Designing a minibinder for a Fructilactobacillus acetyltransferase

How can a small helical protein grip a surface where polar and greasy groups lie side by side? This site on a Fructilactobacillus acetyltransferase of the isoleucine patch superfamily is mostly loops, mixing asparagines with aromatic and aliphatic side chains. Every structure and binding effect described here is computed rather than measured.

Target sequence: MTSDIFKEALNGGTFDFRKPDFQPFFEVHDQKAKLLMEFNNEDDPDKQHELLEKITGRDVPDNVMVFPPLKTDFGGHIFLKSGVLINTDCLFDDFGGVYLDENVLIGPRVSLITANHDQRPAYRDLVILKPIHIHKNAWIGTGAIILPGVTIGENAIVGAGSLVTKDVPANTTVIGDPAKPMKGK

Starting binder, 64 residues: SLLEELMGMSPEEAQKVKKEKAKKFKDAEDSEENQEDYQDFVRTLAELMEITEAQAKQWIKRMA

In silico complex, binder last:
Amino acid sequence: MTSDIFKEALNGGTFDFRKPDFQPFFEVHDQKAKLLMEFNNEDDPDKQHELLEKITGRDVPDNVMVFPPLKTDFGGHIFLKSGVLINTDCLFDDFGGVYLDENVLIGPRVSLITANHDQRPAYRDLVILKPIHIHKNAWIGTGAIILPGVTIGENAIVGAGSLVTKDVPANTTVIGDPAKPMKGK
Amino acid sequence: SLLEELMGMSPEEAQKVKKEKAKKFKDAEDSEENQEDYQDFVRTLAELMEITEAQAKQWIKRMA
Repeated sequence: MTSDIFKEALNGGTFDFRKPDFQPFFEVHDQKAKLLMEFNNEDDPDKQHELLEKITGRDVPDNVMVFPPLKTDFGGHIFLKSGVLINTDCLFDDFGGVYLDENVLIGPRVSLITANHDQRPAYRDLVILKPIHIHKNAWIGTGAIILPGVTIGENAIVGAGSLVTKDVPANTTVIGDPAKPMKGK
Repeated sequence: SLLEELMGMSPEEAQKVKKEKAKKFKDAEDSEENQEDYQDFVRTLAELMEITEAQAKQWIKRMA
């Protein structure tokens, strides 16, 4: 049931990627890696957009802008709504699902990470997946790192260099390592 | 300055203003009197969103 592993990943949970059920993931990963190399060497915006649709596996709104280089562990679980801008040098560890709502602005060198490993040495081969949701108009500052399972609320601002370990409420600015709400508003 | 105005807004408000200006410049791109205002907008977007001026011009075309 090859299609089920991709849908199961989006639901989150703990997965053993050594099982034969996950062979299709590695095949798709290899295909996406080639497409990413092409995308990262392409300077024509229309061709970049076509490659991005192949990488994500779906139509992408015409006004979405993604500036190379882009790095992913999968690519196929990046969900982009209208007006999203993703700046250069971003890393999408996206197998667990990265959802970017309308007009989300992702600054340079942002890392969006949906996967972790079990901390216990005997179980470290297990992959724990949790989705990331970034709601409309949110702005993720340069160099921020968003950890698995985090939701960023509407109009939230994540300050440059922040490590976001917990949900950020709507209309809130967070900054720091670990990121915490700034006073005011 | 335009940059200071945009930085003082919520992201939602700033997005509305950026889109309105982008549409205005798309409709009037041939005007010499708009050329300095257009270049100021391009530089503002480039600084605000940490993109190049060329990328800002691309953004203007796609968002308008």

Each mutant is built from the best design so far, the incumbent, and compared with it. All replacements are in the binder.

Imagine a binder that differs from the start only by alanine in place of Met49 and tyrosine in place of Glu50. How would its affinity compare?

Prediction: Much lower. In the incumbent, Met49 of helix 3 touches target Leu105, Glu50 in the following loop hydrogen-bonds to target Thr142, and both make backbone hydrogen bonds to target Asn87. The mutant cannot be placed reliably on the target, and neither replacement can be blamed alone.

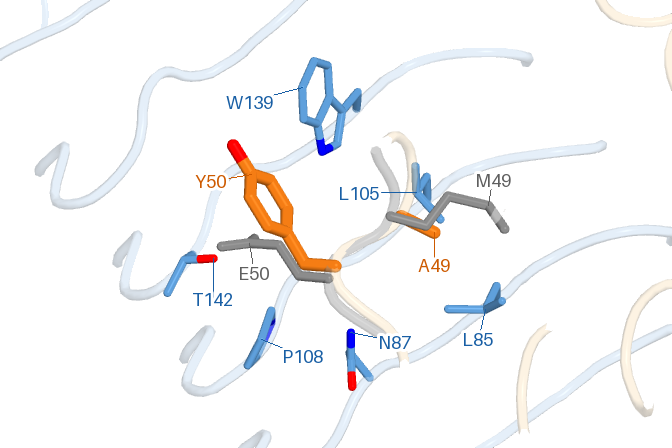
Alanine in place of Met49 and tyrosine in place of Glu50, with old side chains gray, new ones orange, and target residues including Asn87, Leu105 and Thr142 blue. In every panel, a dashed line is a polar contact in that particular model; the discussion ignores those that don't recur across predictions.

Is binding preserved, improved or reduced with leucine in place of Met49?

Prediction: Preserved. Leucine keeps the backbone bond to target Asn87 and the contact with target Leu105, so one hydrophobic side chain seems able to stand in for the other. The incumbent stays.

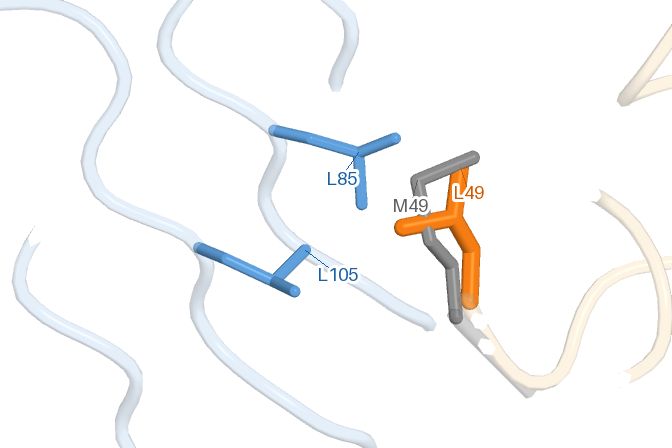
Leucine in place of Met49, beside target Leu85 and Leu105.

Is a mutant with arginine in place of Leu48 and glutamate in place of Ile51 expected to keep, gain or lose binding?

Prediction: Likely to lose a great deal. Leu48 in helix 3 and Ile51 in the loop rest against target Trp139 and Phe67, respectively. Charged groups are probably poor substitutes for this hydrophobic cover, and no dependable bound arrangement emerges.

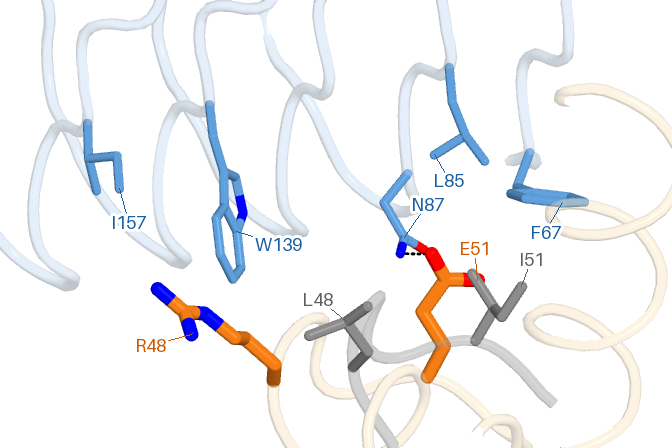
Arginine in place of Leu48 and glutamate in place of Ile51, near target Trp139 and Phe67.

Is the binder improved by glutamate in place of Lys23 and glycine in place of Glu32?

Prediction: It appears so. Neither position 23 in helix 2 nor position 32 in a loop touches the target steadily, before or after, so contacts do not explain the gain. Both replacements are carried forward.

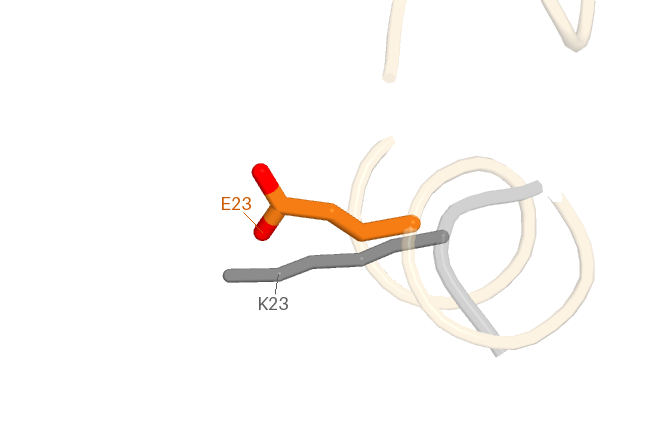
Glutamate in place of Lys23, with no target residue near enough to show.

With glutamate in place of Gln55, does the binder hold on any differently?

Prediction: Yes, its hold loosens. Either residue at this helix 4 position lies against target Phe67. Their shapes are similar, so the cost may come from setting a negative charge beside a nonpolar ring.

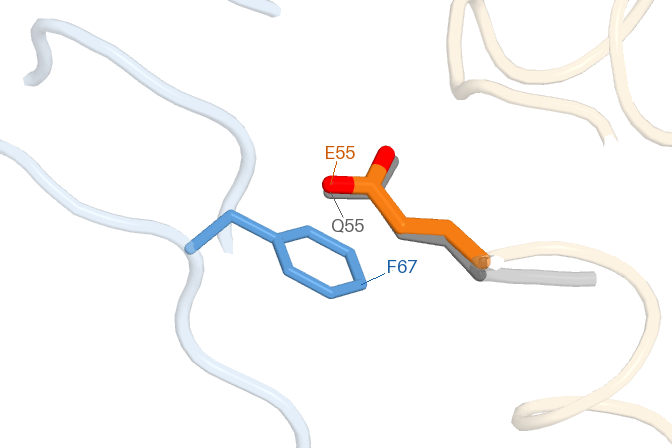
Glutamate in place of Gln55, beside target Phe67.

Which word fits binding with methionine in place of Arg62: stronger or weaker?

Prediction: Weaker. Methionine keeps this helix 4 position against target Asn63 and Met65, but cannot donate arginine's hydrogen bond to the backbone of target Val64. Packing alone seems insufficient here.

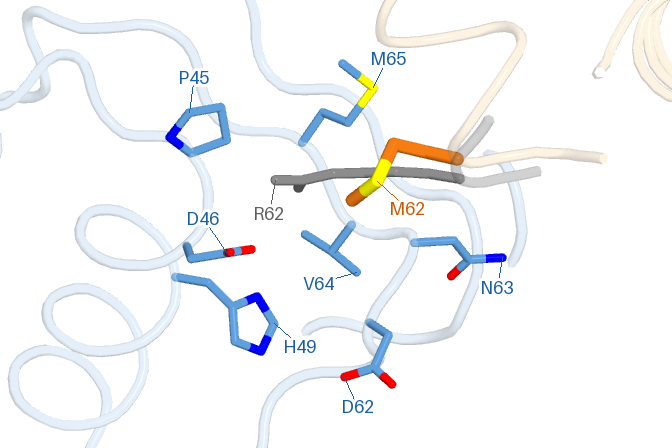
Methionine in place of Arg62, near target Asn63, Val64 and Met65.

Imagine the incumbent with serine in place of Gln15 and isoleucine in place of Glu50. How would its affinity compare?

Prediction: Lower. Gln15 in helix 2 hydrogen-bonds to target Asn103, which the shorter serine only grazes. Isoleucine retains contacts with target Asn87 and Pro108 but loses the bond to Thr142. Elsewhere, binder Glu12 loses its backbone bond to target Asn155, and binder Arg62 switches backbone partners from target Val64 to Pro45. Either replacement could be responsible.

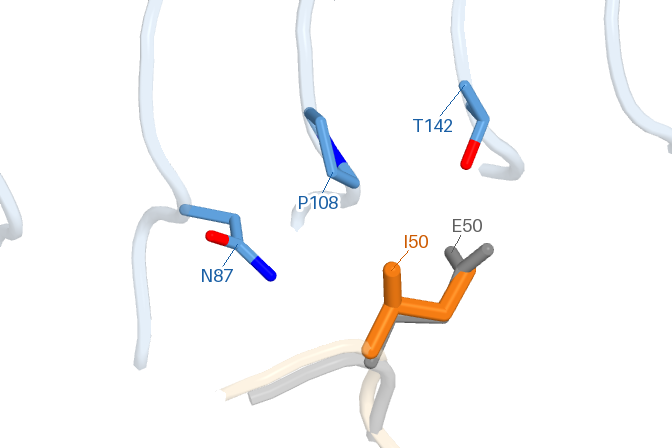
Isoleucine in place of Glu50, near target Asn87, Pro108 and Thr142.

Is binding preserved, improved or reduced with arginine in place of Pro11 and asparagine in place of Gln55?

Prediction: Reduced. Pro11 in helix 2 nestles against target Asn137, Asn155 and Ile157. Arginine bonds to the backbone of target Asn137 and reaches Trp139, but binder Glu12 loses its backbone bond to target Asn155. Asparagine still meets target Phe67. The new contacts apparently fail to repay what the pair disturbs.

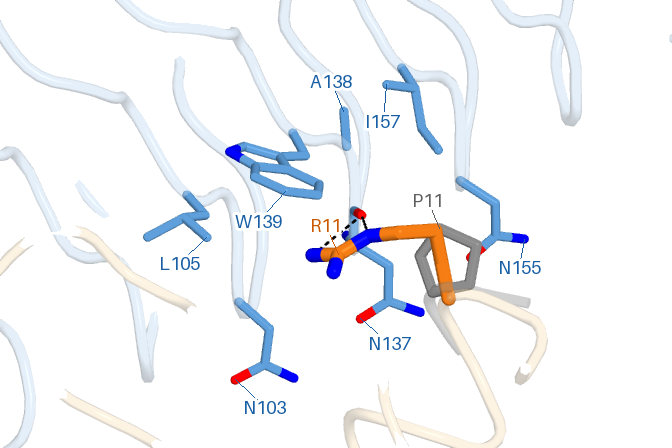
Arginine in place of Pro11, near target Asn137, Trp139, Asn155 and Ile157.

Should we expect methionine in place of Ala14 and leucine in place of Lys18 to keep, gain or lose binding?

Prediction: Likely to gain. Both sit in helix 2. Methionine reaches target Trp139, where alanine makes no steady contact, while position 18 remains without a lasting partner. Binder Leu48 regains its starting contact with that ring, and binder Gln15 shifts its hydrogen bond to the backbone of target Asn103. Covering the tryptophan plausibly helps, though methionine is not tested alone. Both replacements join the incumbent.

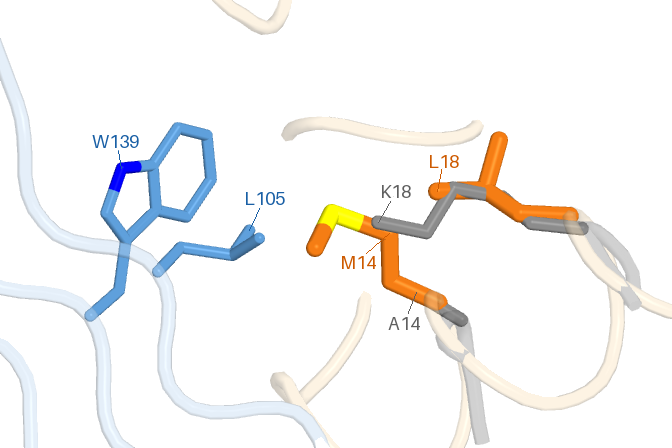
Methionine in place of Ala14 and leucine in place of Lys18, with target Leu105 and Trp139.

Is the binder improved by asparagine in place of Pro11 and threonine in place of Arg62?

Prediction: It appears not; binding worsens sharply. Asparagine bonds to the backbones of target Asn137 and Asn155, but binder Glu12 loses its bond to target Asn155 and binder Gln15 lets go of target Asn103. Threonine scarcely reaches target Asn63 and Met65 and lacks the bond to Val64. Weakening both helices' contacts together may explain the size of the loss.

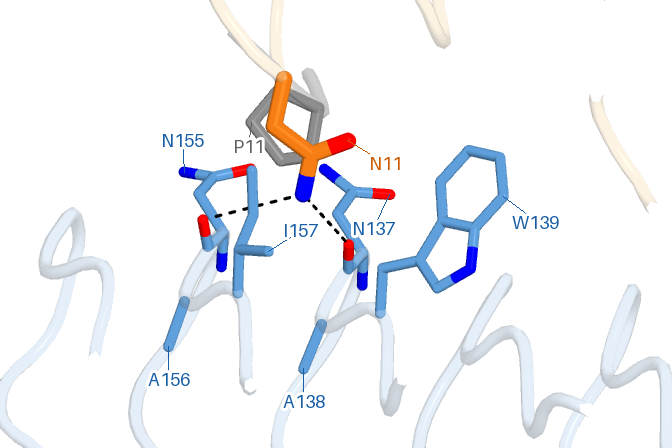
Asparagine in place of Pro11, near target Asn137, Asn155 and Ile157.

If we put glycine in place of Gln15, does the binder hold on any differently?

Prediction: Yes, it holds less well. Glutamine leans on target Asn103 and bonds to its backbone, whereas glycine makes no steady contact. Glycine's flexibility may also destabilize helix 2.

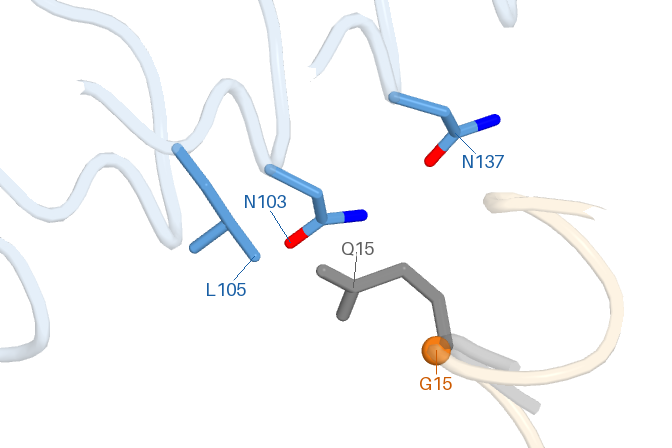
Glycine in place of Gln15, near target Asn103, Leu105 and Asn137.

Stronger or weaker: which describes binding with asparagine in place of Gln55 and methionine in place of Arg62?

Prediction: Much weaker. Contacts with target Phe67, Asn63 and Met65 persist, but the bond to the Val64 backbone disappears. Methionine alone costs less in an earlier incumbent, suggesting that shortening residue 55 adds a penalty.

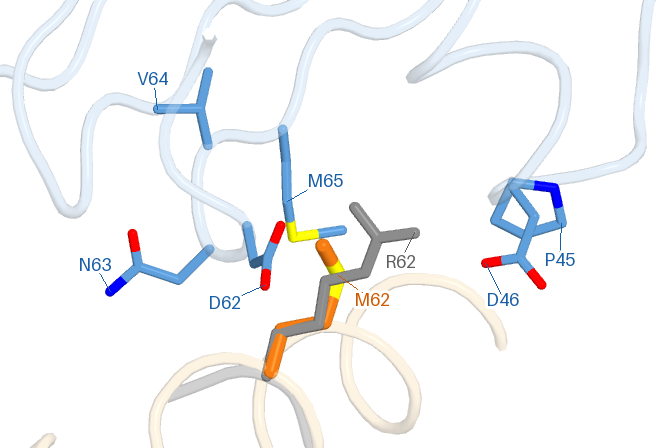
Methionine in place of Arg62, with target Pro45, Asn63, Val64 and Met65.

Imagine isoleucine in place of Glu12 and glutamine in place of Met63. How would affinity compare with the incumbent's?

Prediction: Lower. Isoleucine in helix 2 keeps the backbone bond to target Asn155 and adds packing there and at Asn137. In helix 4, glutamine trades methionine's packing against target Asn63 and Gly83 for hydrogen bonds to that asparagine. Those bonds may not repay the cost of shedding water, although the two replacements cannot be separated.

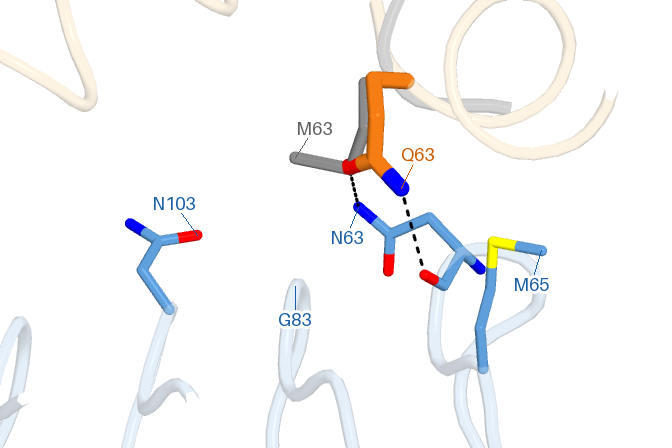
Glutamine in place of Met63, near target Asn63, Met65 and Gly83.

Is binding preserved, improved or reduced with lysine in place of Glu12 and leucine in place of Gln55?

Prediction: Greatly reduced. The original residues meet target Asn155 and Phe67, respectively, while the mutant finds no convincing position on the target. The charge reversal, the loss of glutamine's amide, or both could be the cause.

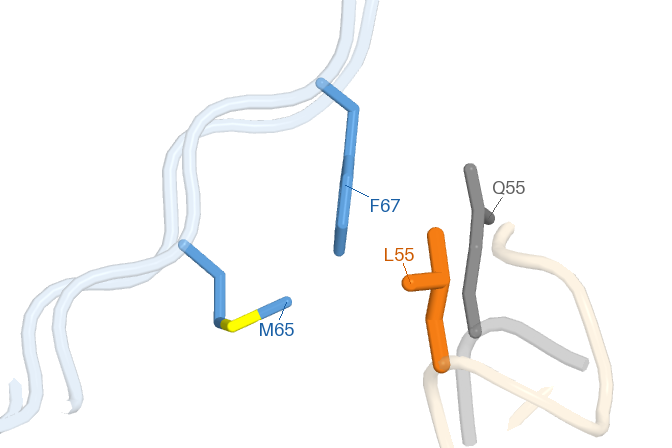
Leucine in place of Gln55, beside target Met65 and Phe67.

Is the present incumbent expected to keep, gain or lose binding with leucine in place of Met49?

Prediction: Likely to gain. Like methionine, leucine touches target Leu105 and makes a backbone bond to target Asn87. These unchanged contacts do not explain why a replacement that is neutral in the starting design helps here. It is carried forward.

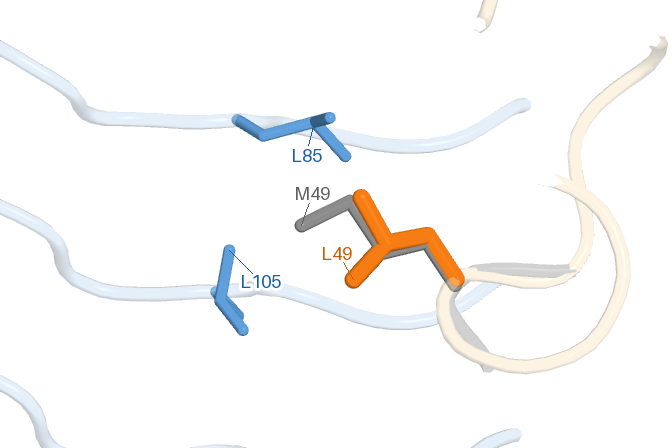
Leucine in place of Met49, with target Leu85 and Leu105.

This mutant is the best design overall, predicted to bind far better than the start, with a confidently modelled interface. It carries methionine in place of Ala14, leucine in place of Lys18, glutamate in place of Lys23, glycine in place of Glu32 and leucine in place of Met49.

Final binder: SLLEELMGMSPEEMQKVLKEKAEKFKDAEDSGENQEDYQDFVRTLAELLEITEAQAKQWIKRMA

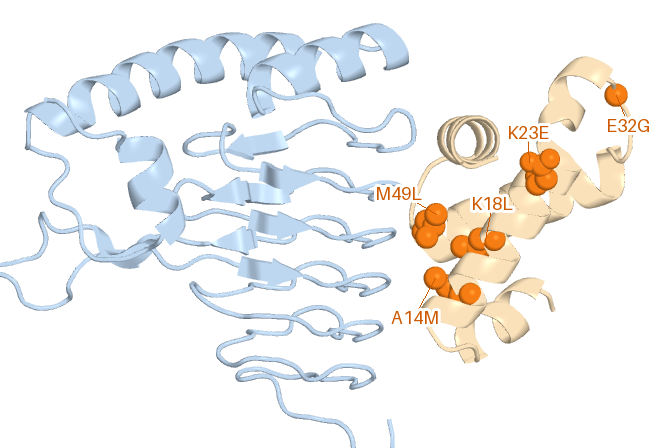
The final complex, with the target pale blue, the binder pale orange and side chains that differ from the start as orange spheres.

What does this target want from a binder? The predictions favor nonpolar cover for its hydrophobic residues: binder Met14 and Leu48 on target Trp139, binder Leu49 on target Leu105, and binder Ile51 on target Phe67. They also favor keeping binder Pro11 and Met63 for packing. Apart from position 49, this evidence comes from paired replacements, as does the support for binder Leu18, Glu23 and Gly32, which make no steady target contact.

Among polar positions, single replacements favor binder Gln15 for reaching target Asn103, neutral Gln55 beside target Phe67, and Arg62 as a long hydrogen-bond donor. In the final model, that arginine bonds to the backbone of target Pro45 and forms a salt bridge with target Asp46. Binder Glu12 and Glu50 retain bonds to target Asn155 and to target Asn87 and Thr142, respectively. The predictions discourage placing charges against the aromatic rings, shortening the polar side chains that reach the target, and accepting new hydrogen bonds at the expense of existing contacts.